# Side-chain swaps in a minibinder against a Bacillales 3D domain-containing protein

The starting design was a 63-residue minibinder with three helices, modelled against a 3D domain-containing protein from Bacillales, or possibly a single domain of it.

Target: MQLNEQRELNKRLRAEIKRLEAKQWRDFTATAYTADCPEGCTGITKTGVDVRNQTHVNGRRVVATDPAVIPLGTVIEIRFADGRLERAIALDTGGAIRGNIIDYLVSDNATAVQFGRQRVKIRIIGEAK

Starting design: MSDEEKRRRIAESIAEIARKAGITDEDRLREVAEDFVLRRSYKLGLEYRPEDVEKTIRLFLSR

A model of the two together, with the target as the first chain:
């Protein structure tokens, strides 16, 4: 009796494992960049977004990612060493941004220097349409 | 603008950024210079060169 109960438990356990795996935090290195570049940078992301006067799109921080690791259009959550959480969207790329590295868009060079090179944890939480 | 002029402007800009930020630690200076040189070289269609990092550090120290 209740072979169906065993099958349903197995389905629930497998679904829970997949759900937990999808929500896993992964280790990344984060650096920071600005659009402001007096030597003649364009200030336009790979996806065509002008970031000279904005660091966020629809309330999400713009980041550059390696598209093979975090595809363009992906919405992520960043967890900083102090536990702070921030939502971001992969809208840019960079030649040096490969593997588990992101570049975090900020509004000025002093902030970018202060941000430095730091370890963060990242999980994928969705895709922008 | 020639590639070498682009590279010179990159090094000058980054050295000034590092000075304004008040960097005093050599390891941090090198880390900042590496990251900024790489990123900005790519934005201007240039390959990364370690000597551009050394130029940046030299300019920083010459203030």
């Amino acid at each position: 009796m209740q072979l169906n109960e065993q099958r349903e438990l197995n389905k629930r356990l497998r679904a829970e494992i997949k759900r937990l795996e999808a929500k896993q935090w992964r280790d990344f290195t984060a650096t920071a960049y600005t659009a402001d570049c007096p030597e003649g940078c364009t200030g336009i992301t790979k996806t065509g977004v002008d970031v000279r006067n904005q660091t966020h799109v629809n309330g999400r921080r713009v980041v550059a990612t390696d598209p093979a690791v975090i595809p363009l259009g992906t919405v992520i959550e960043i967890r900083f060493a102090d536990g702070r959480l921030e939502r971001a969207i992969a809208l840019d790329t960079g030649g040096a941004i490969r593997g588990n590295i992101i570049d975090y868009l900020v509004s000025d060079n002093a902030t970018a220097v202060q941000f430095g090179r730091q370890r963060v944890k990242i999980r994928i939480i969705g895709e922008a349409k | 603008m020639s590639d070498e002029e682009k590279r010179r402007r990159i090094a000058e800009s980054i050295a000034e950024i590092a000075r304004k930020a008040g960097i005093t630690d050599e390891d941090r200076l090198r880390e900042v210079a590496e990251d900024f040189v790489l990123r900005r070289s790519y934005k201007l269609g240039l390959e990364y060169r370690p000597e551009d990092v050394e130029k940046t550090i030299r300019l920083f120290l010459s203030r």

Most contacts came from the binder's second helix, which lay across target Tyr33, the loop from Asp36 to Cys41, and Gly95 and Ala96. Its acidic residues paired with target Arg117. The first helix touched target Glu39 and Asn109, and binder Ala21, Ile23, Val32 and Phe36 gathered around target Val113.

All structures and effects on binding described here were computed, and none was measured. Each design was made from, and compared with, the best so far, called the working design.

## Glu31Val and Leu44Val

Swapping binder Glu31 and Leu44 for valines was expected to hurt binding. In the second helix, Glu31 had formed a salt bridge with target Arg117, which uncharged Val31 no longer touched. Val44, shorter than leucine, kept target Glu39 but lost Gly40. Binder Ser13 and Glu34 also lost their bonds to the target. Either swap could have been responsible, and neither was kept.

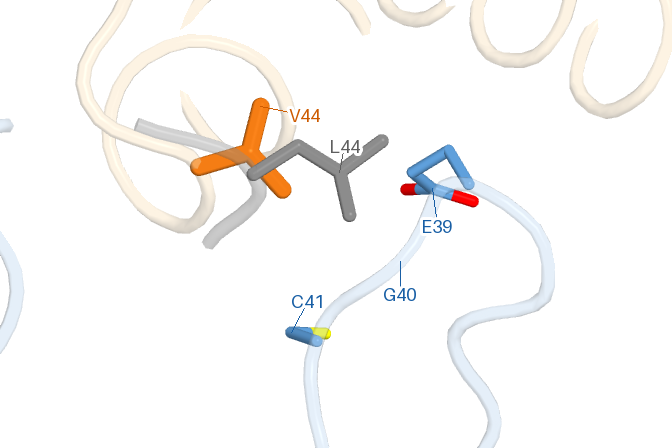
Leu44Val beside target Glu39, Gly40 and Cys41, with the old side chain in gray, the new one in orange and target residues in blue. Throughout, dashed lines are the polar contacts of just the one model drawn; the text goes by what most predictions agree on, which may be fewer bonds.

## Glu16Arg

Glu16Arg, in the binder's first helix, was expected to make little difference. Neither side chain held a steady contact with the target, which probably explained why reversing the charge mattered so little. The working design kept Glu16.

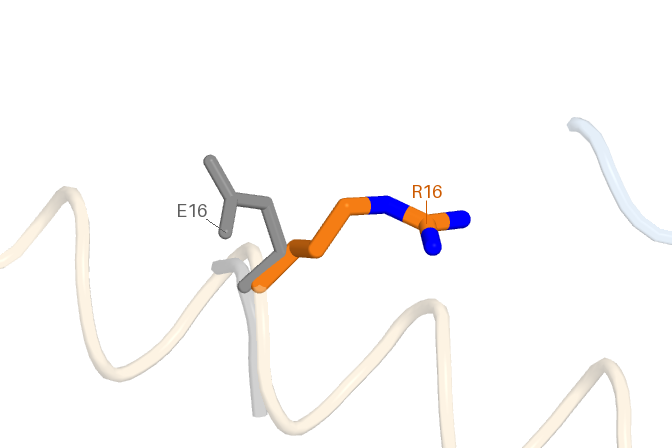
Glu16Arg, with no target residue near enough to draw.

## Arg39Trp and Arg40Tyr

Together, Arg39Trp and Arg40Tyr were expected to hurt severely. In the binder's second helix, Arg39 had packed on target Tyr33, hydrogen-bonded to the Ala32 backbone and paired with Asp103. Binder Arg40 had bonded to target Asp36, Glu39 and Asn109. With the aromatics in place, no reliable bound structure emerged. Bulky, uncharged rings may have fitted this acidic surface poorly, and the pair was dropped.

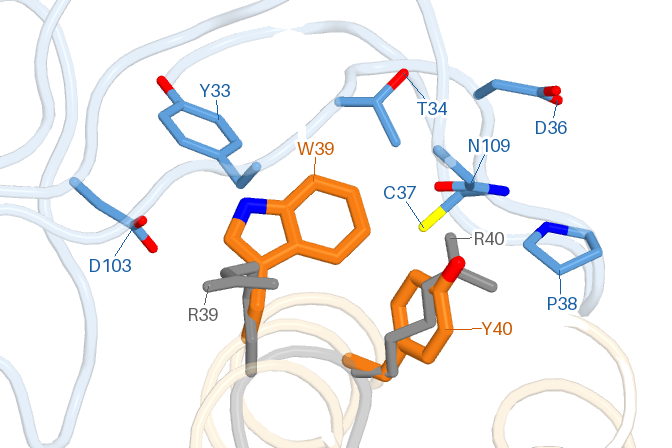
Arg39Trp and Arg40Tyr near target Tyr33, Asp36, Asp103 and Asn109.

## Leu38Ala

Trimming binder Leu38 to alanine was expected to help. The leucine had rested on target Ala96, which alanine only grazed. However, binder Tyr42, one helical turn along, gained a hydrogen bond to target Thr93 and packing against Thr93 and Gly94. The smaller side chain may have let the helix settle closer to this glycine-rich loop. This became the working design.

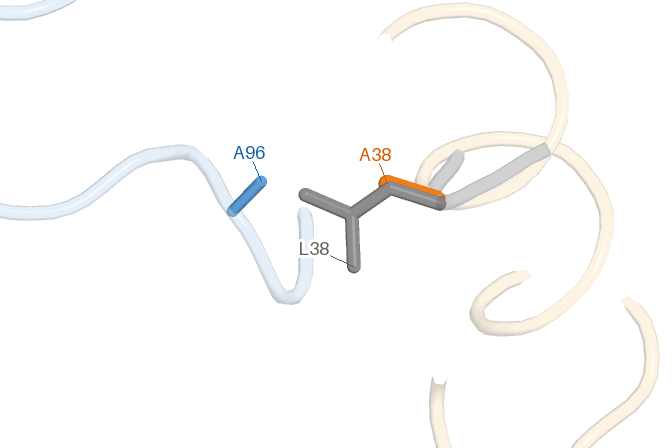
Leu38Ala beside target Ala96.

## Arg28Ser

The Arg28Ser swap was expected to hurt. From the binder's second helix, the long arginine had donated a hydrogen bond to the backbone of target Val113. Serine, apparently too short to span the gap, made no lasting contact, and Arg28 stayed.

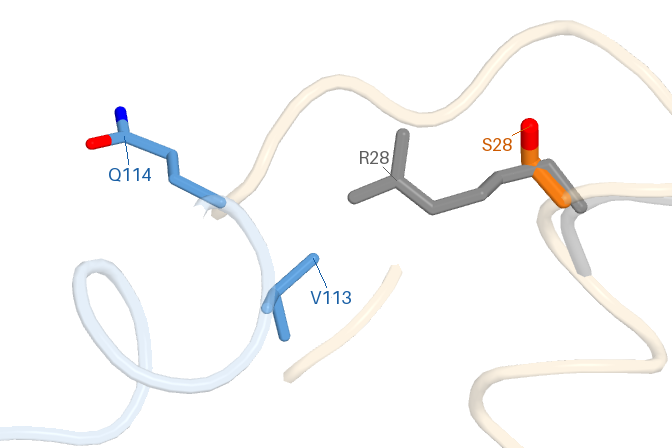
Arg28Ser near target Val113 and Gln114.

## Asp35Pro

Proline in place of binder Asp35 was expected to hurt badly. The aspartate had formed a salt bridge with target Arg117, whereas proline only brushed Arg117 and Thr31. Binder Glu31 also lost Arg117, and Ile23 lost target Val113, although binder Arg40 gained a salt bridge with target Asp36. Proline lacks a backbone amide hydrogen, so it probably disturbed the second helix as well as removing a charge. It was discarded.

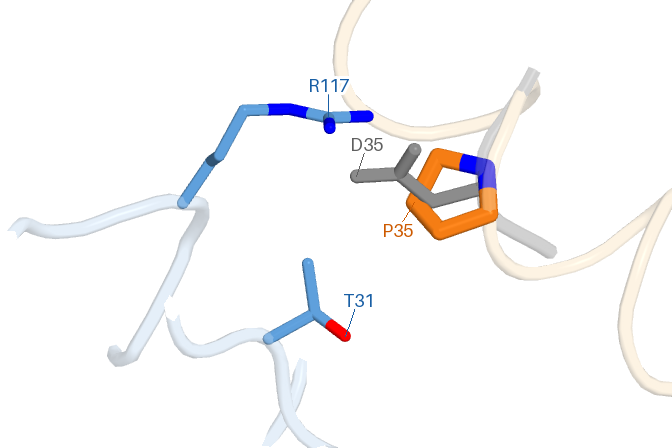
Asp35Pro beside target Thr31 and Arg117.

## Ala21Asn and Lys55Arg

Little change was expected from combining Ala21Asn with Lys55Arg. In the binder's first helix, Asn21 retained alanine's packing on target Val113 and also reached Ala110, without evident benefit. Position 55, in the third helix, had no steady target contact with either residue. Neither swap was adopted.

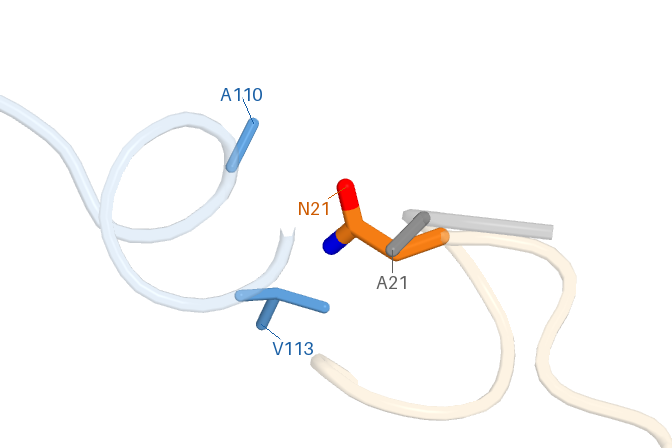
Ala21Asn beside target Ala110 and Val113.

## Ala21Ser and Phe36Tyr

The design carrying Ala21Ser and Phe36Tyr was expected to hurt binding. Both binder positions still packed on target Val113. Tyr36 gained a hydrogen bond to target Asn109 while binder Arg40 lost its own, so one bond in effect replaced another. Hydroxyl groups may have been unwelcome around the hydrophobic valine, but the swaps were not tested separately. Both were set aside.

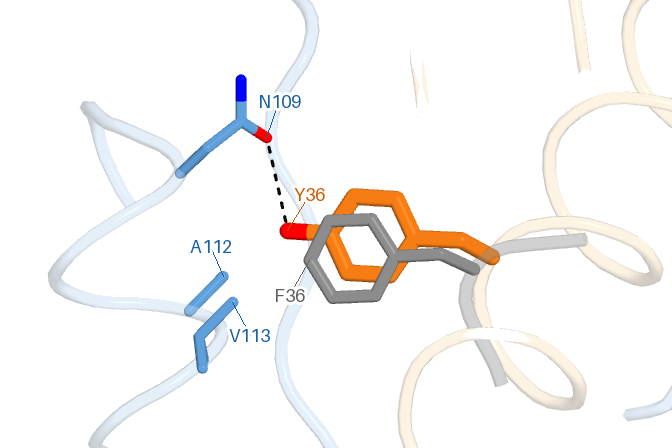
Phe36Tyr near target Asn109, Ala112 and Val113.

## Ile14Thr

Ile14Thr was expected to leave binding about the same. This position in the binder's first helix made no stable target contact before or after. Binder Glu31 lost its salt bridge with target Arg117, suggesting that this particular pairing was dispensable. The working design was unchanged.

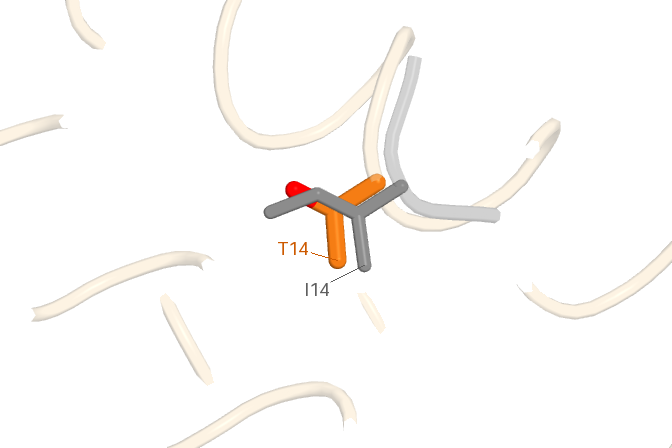
Ile14Thr, with no target residue within drawing range.

## Met1Asn and Leu44Asn

Asparagines replacing binder Met1 and Leu44 were expected to hurt. Met1, at the chain's start, had only skimmed target Glu39, and Asn1 lost that touch. Leu44 had packed on target Glu39, Gly40 and Cys41, all of which the polar Asn44 met only lightly. That lost packing seemed the likelier cause, though it was not isolated, and the swaps were not kept.

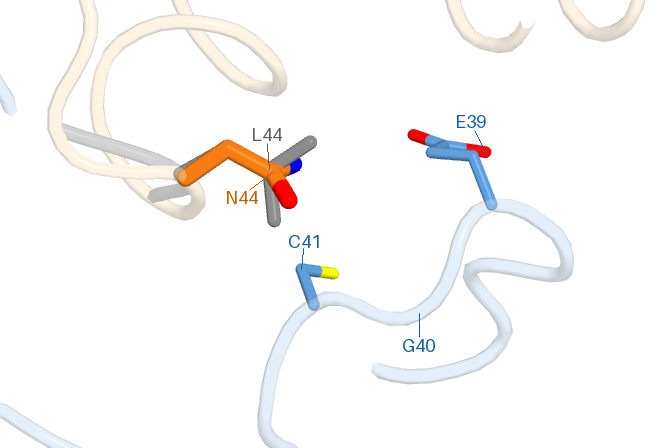
Leu44Asn beside target Glu39, Gly40 and Cys41.

## Glu26Leu and Arg39His

Glu26Leu with Arg39His was expected to help greatly. Position 26, in the binder's second helix, had no steady target contact either way. His39 still packed on target Tyr33, but gave up arginine's bonds to Ala32 and Asp103 and hydrogen-bonded to the Thr34 backbone. Binder Phe36 also gained packing on target Ala112. A compact ring that can hydrogen-bond may have suited the site better than a long charged chain, although Leu26 could have contributed indirectly. Both entered the working design.

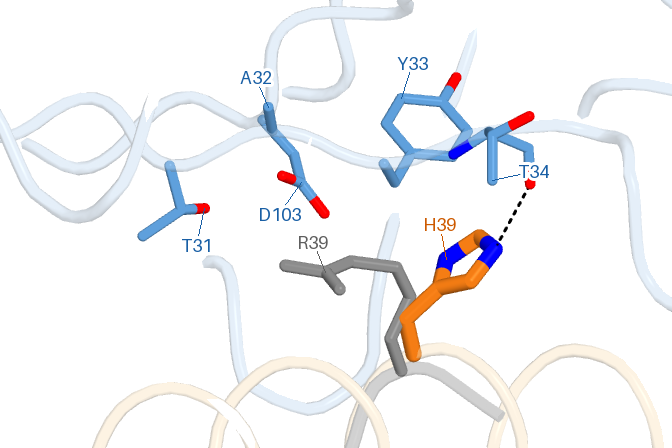
Arg39His near target Ala32, Tyr33, Thr34 and Asp103.

## Ile14Thr and Arg40Lys

Pairing Ile14Thr with Arg40Lys was expected to help. Binder Thr14 again stayed clear of the target. Binder Lys40 preserved arginine's packing and salt bridge with target Glu39 but shed its contacts with Asp36, Cys37 and Asn109, so the contacts did not explain the gain. Ile14Thr alone had been neutral in an earlier working design, which pointed tentatively to the lysine. Both were carried forward.

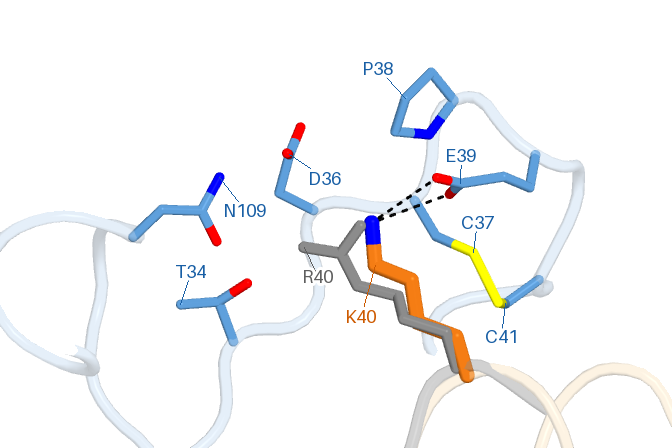
Arg40Lys near target Asp36, Cys37, Glu39 and Asn109.

## Leu44Lys

On its own, Leu44Lys was expected to hurt substantially. Binder Lys44 hydrogen-bonded to the backbone of target Glu39 and Gly40, but of leucine's packing it retained only that on Glu39. Binder Lys43 also lost target Cys41. As the valine and asparagine designs had hinted, broad hydrophobic cover of this loop appeared to matter, and hydrogen bonds did not replace it. Leu44 remained.

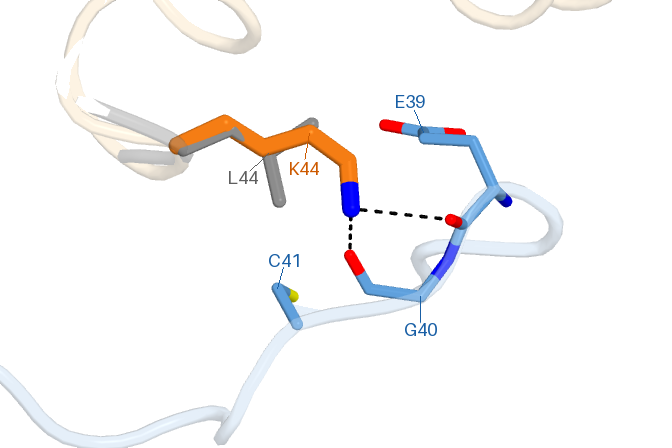
Leu44Lys beside target Glu39, Gly40 and Cys41.

## Met1Lys and Lys43Pro

Met1Lys and Lys43Pro together were expected to hurt heavily. Binder Lys1 lost methionine's faint touch on target Glu39. Binder Pro43 still packed on target Cys41 but lacked lysine's salt bridge with Asp92. Binder His39 lost its bond to target Thr34, while Phe36 gained packing on target Asn109. Lost charge and a distorted second helix were plausible causes, though proline was not tested alone here. The pair was rejected.

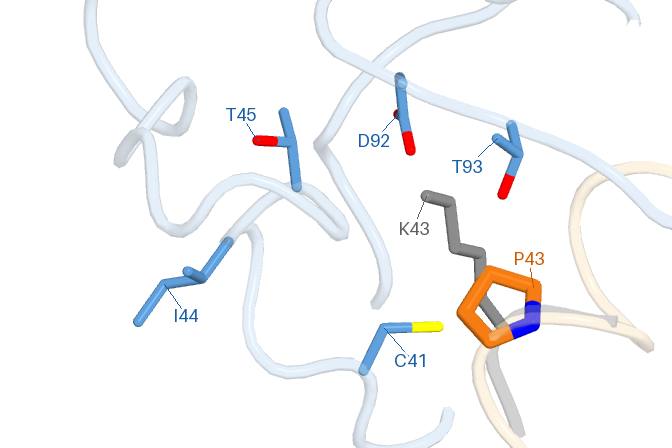
Lys43Pro near target Cys41, Asp92 and Thr93.

## Ile10Arg and His39Tyr

The combination of Ile10Arg and His39Tyr was expected to hurt markedly. Binder Arg10 packed on target Glu39, as isoleucine had, without forming a salt bridge. Binder Tyr39 kept target Tyr33 but lost the Thr34 backbone bond. Binder Lys40 and Lys43 gained packing, whereas Ile23 lost target Val113 and Tyr42 lost target Gly95. The larger ring may have shifted the binder, but Arg10 could not be ruled out. Neither was retained.

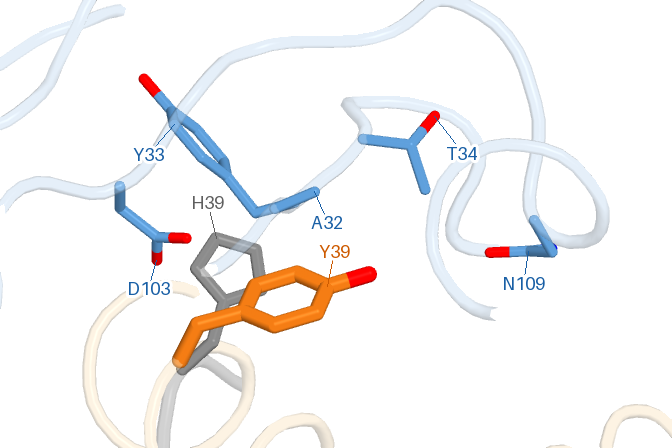
His39Tyr near target Tyr33, Thr34 and Asp103.

## Glu31Lys and Lys40His

Glu31Lys alongside Lys40His was expected to hurt considerably. Binder Lys31 kept packing on target Arg117 and added a backbone hydrogen bond, but brought like charges together. Binder His40, probably mostly uncharged, exchanged the salt bridge with target Glu39 for packing on Pro38 and a bond to the Asp36 backbone. Binder Ile10 and Ser13 also lost Glu39, although Arg9 paired with it. Poorer charge matching at either site could have accounted for the result, and both swaps were dropped.

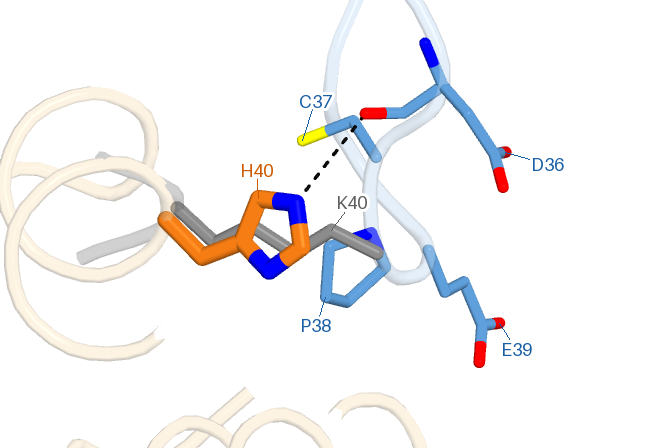
Lys40His near target Asp36, Cys37, Pro38 and Glu39.

## Ile17Leu and Lys40Pro

Introducing Ile17Leu and Lys40Pro was expected to hurt sharply. In the binder's first helix, Leu17 kept target Asn109 and added Val113. Binder Pro40 packed on target Cys37 and lost the Glu39 salt bridge. Binder Met1 gained packing on Glu39, but Ile10 and Ser13 lost hold of it, and Ile23 left target Val113. A proline within the main binding helix was the likelier, though unproven, cause. The working design stood.

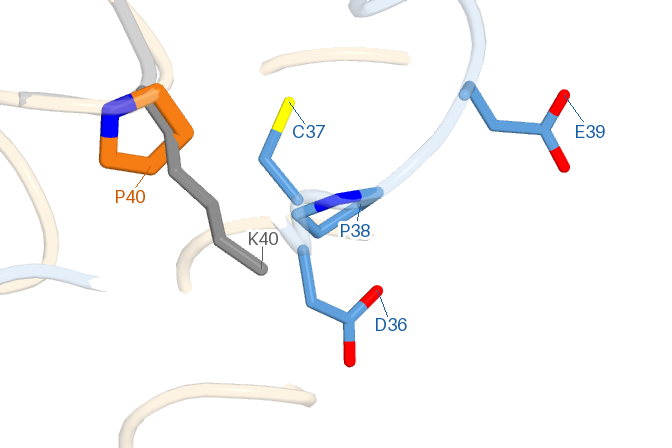
Lys40Pro near target Asp36, Cys37, Pro38 and Glu39.

## The resulting design and what the target favored

The best design overall carried Ile14Thr, Glu26Leu, Leu38Ala, Arg39His and Arg40Lys. It was predicted to bind far better than the start, with a confidently modelled interface.

Final design: MSDEEKRRRIAESTAEIARKAGITDLDRLREVAEDFVAHKSYKLGLEYRPEDVEKTIRLFLSR

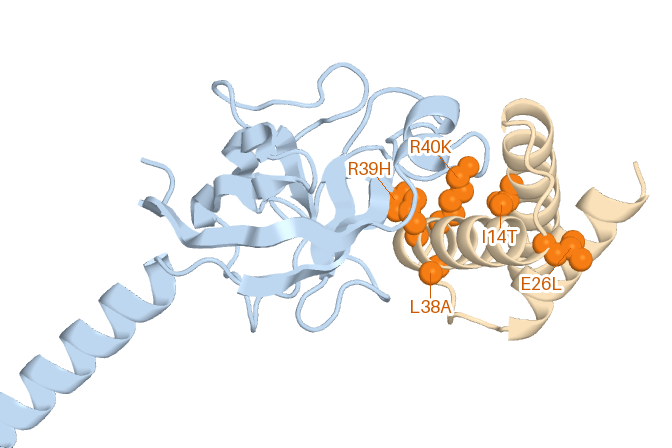
The final complex, with the target in pale blue, the binder in pale orange and side chains that differ from the start as orange spheres.

The predictions favored an unbroken second helix with close-fitting side chains. A small residue at binder position 38 accompanied closer contact between Tyr42 and the target's Thr93 to Gly95 loop. The best design had a compact, hydrogen-bonding histidine at binder position 39 against target Tyr33 and Thr34, and a hydrophobic leucine at 44 over target Glu39 to Cys41.

Charge matching was favored around these contacts, with binder Lys40 facing target Glu39, binder Lys43 facing target Asp92, and binder Glu34 and Asp35 facing target Arg117. Binder Ile10 and Ser13 also held target Glu39. Target Val113 was enclosed by the nonpolar binder residues Ala21, Ile23, Val32 and Phe36, with the long Arg28 reaching its backbone.

The predictions argued against shortening binder Arg28 or replacing Leu44 with a smaller or polar residue. They also disfavored designs with proline at binder position 35, 40 or 43, large aromatics at 39, or no positive charge at 40, although most of that evidence came from paired swaps. Added hydrogen bonds were an unreliable guide, since several designs gained one and were still expected to bind less well.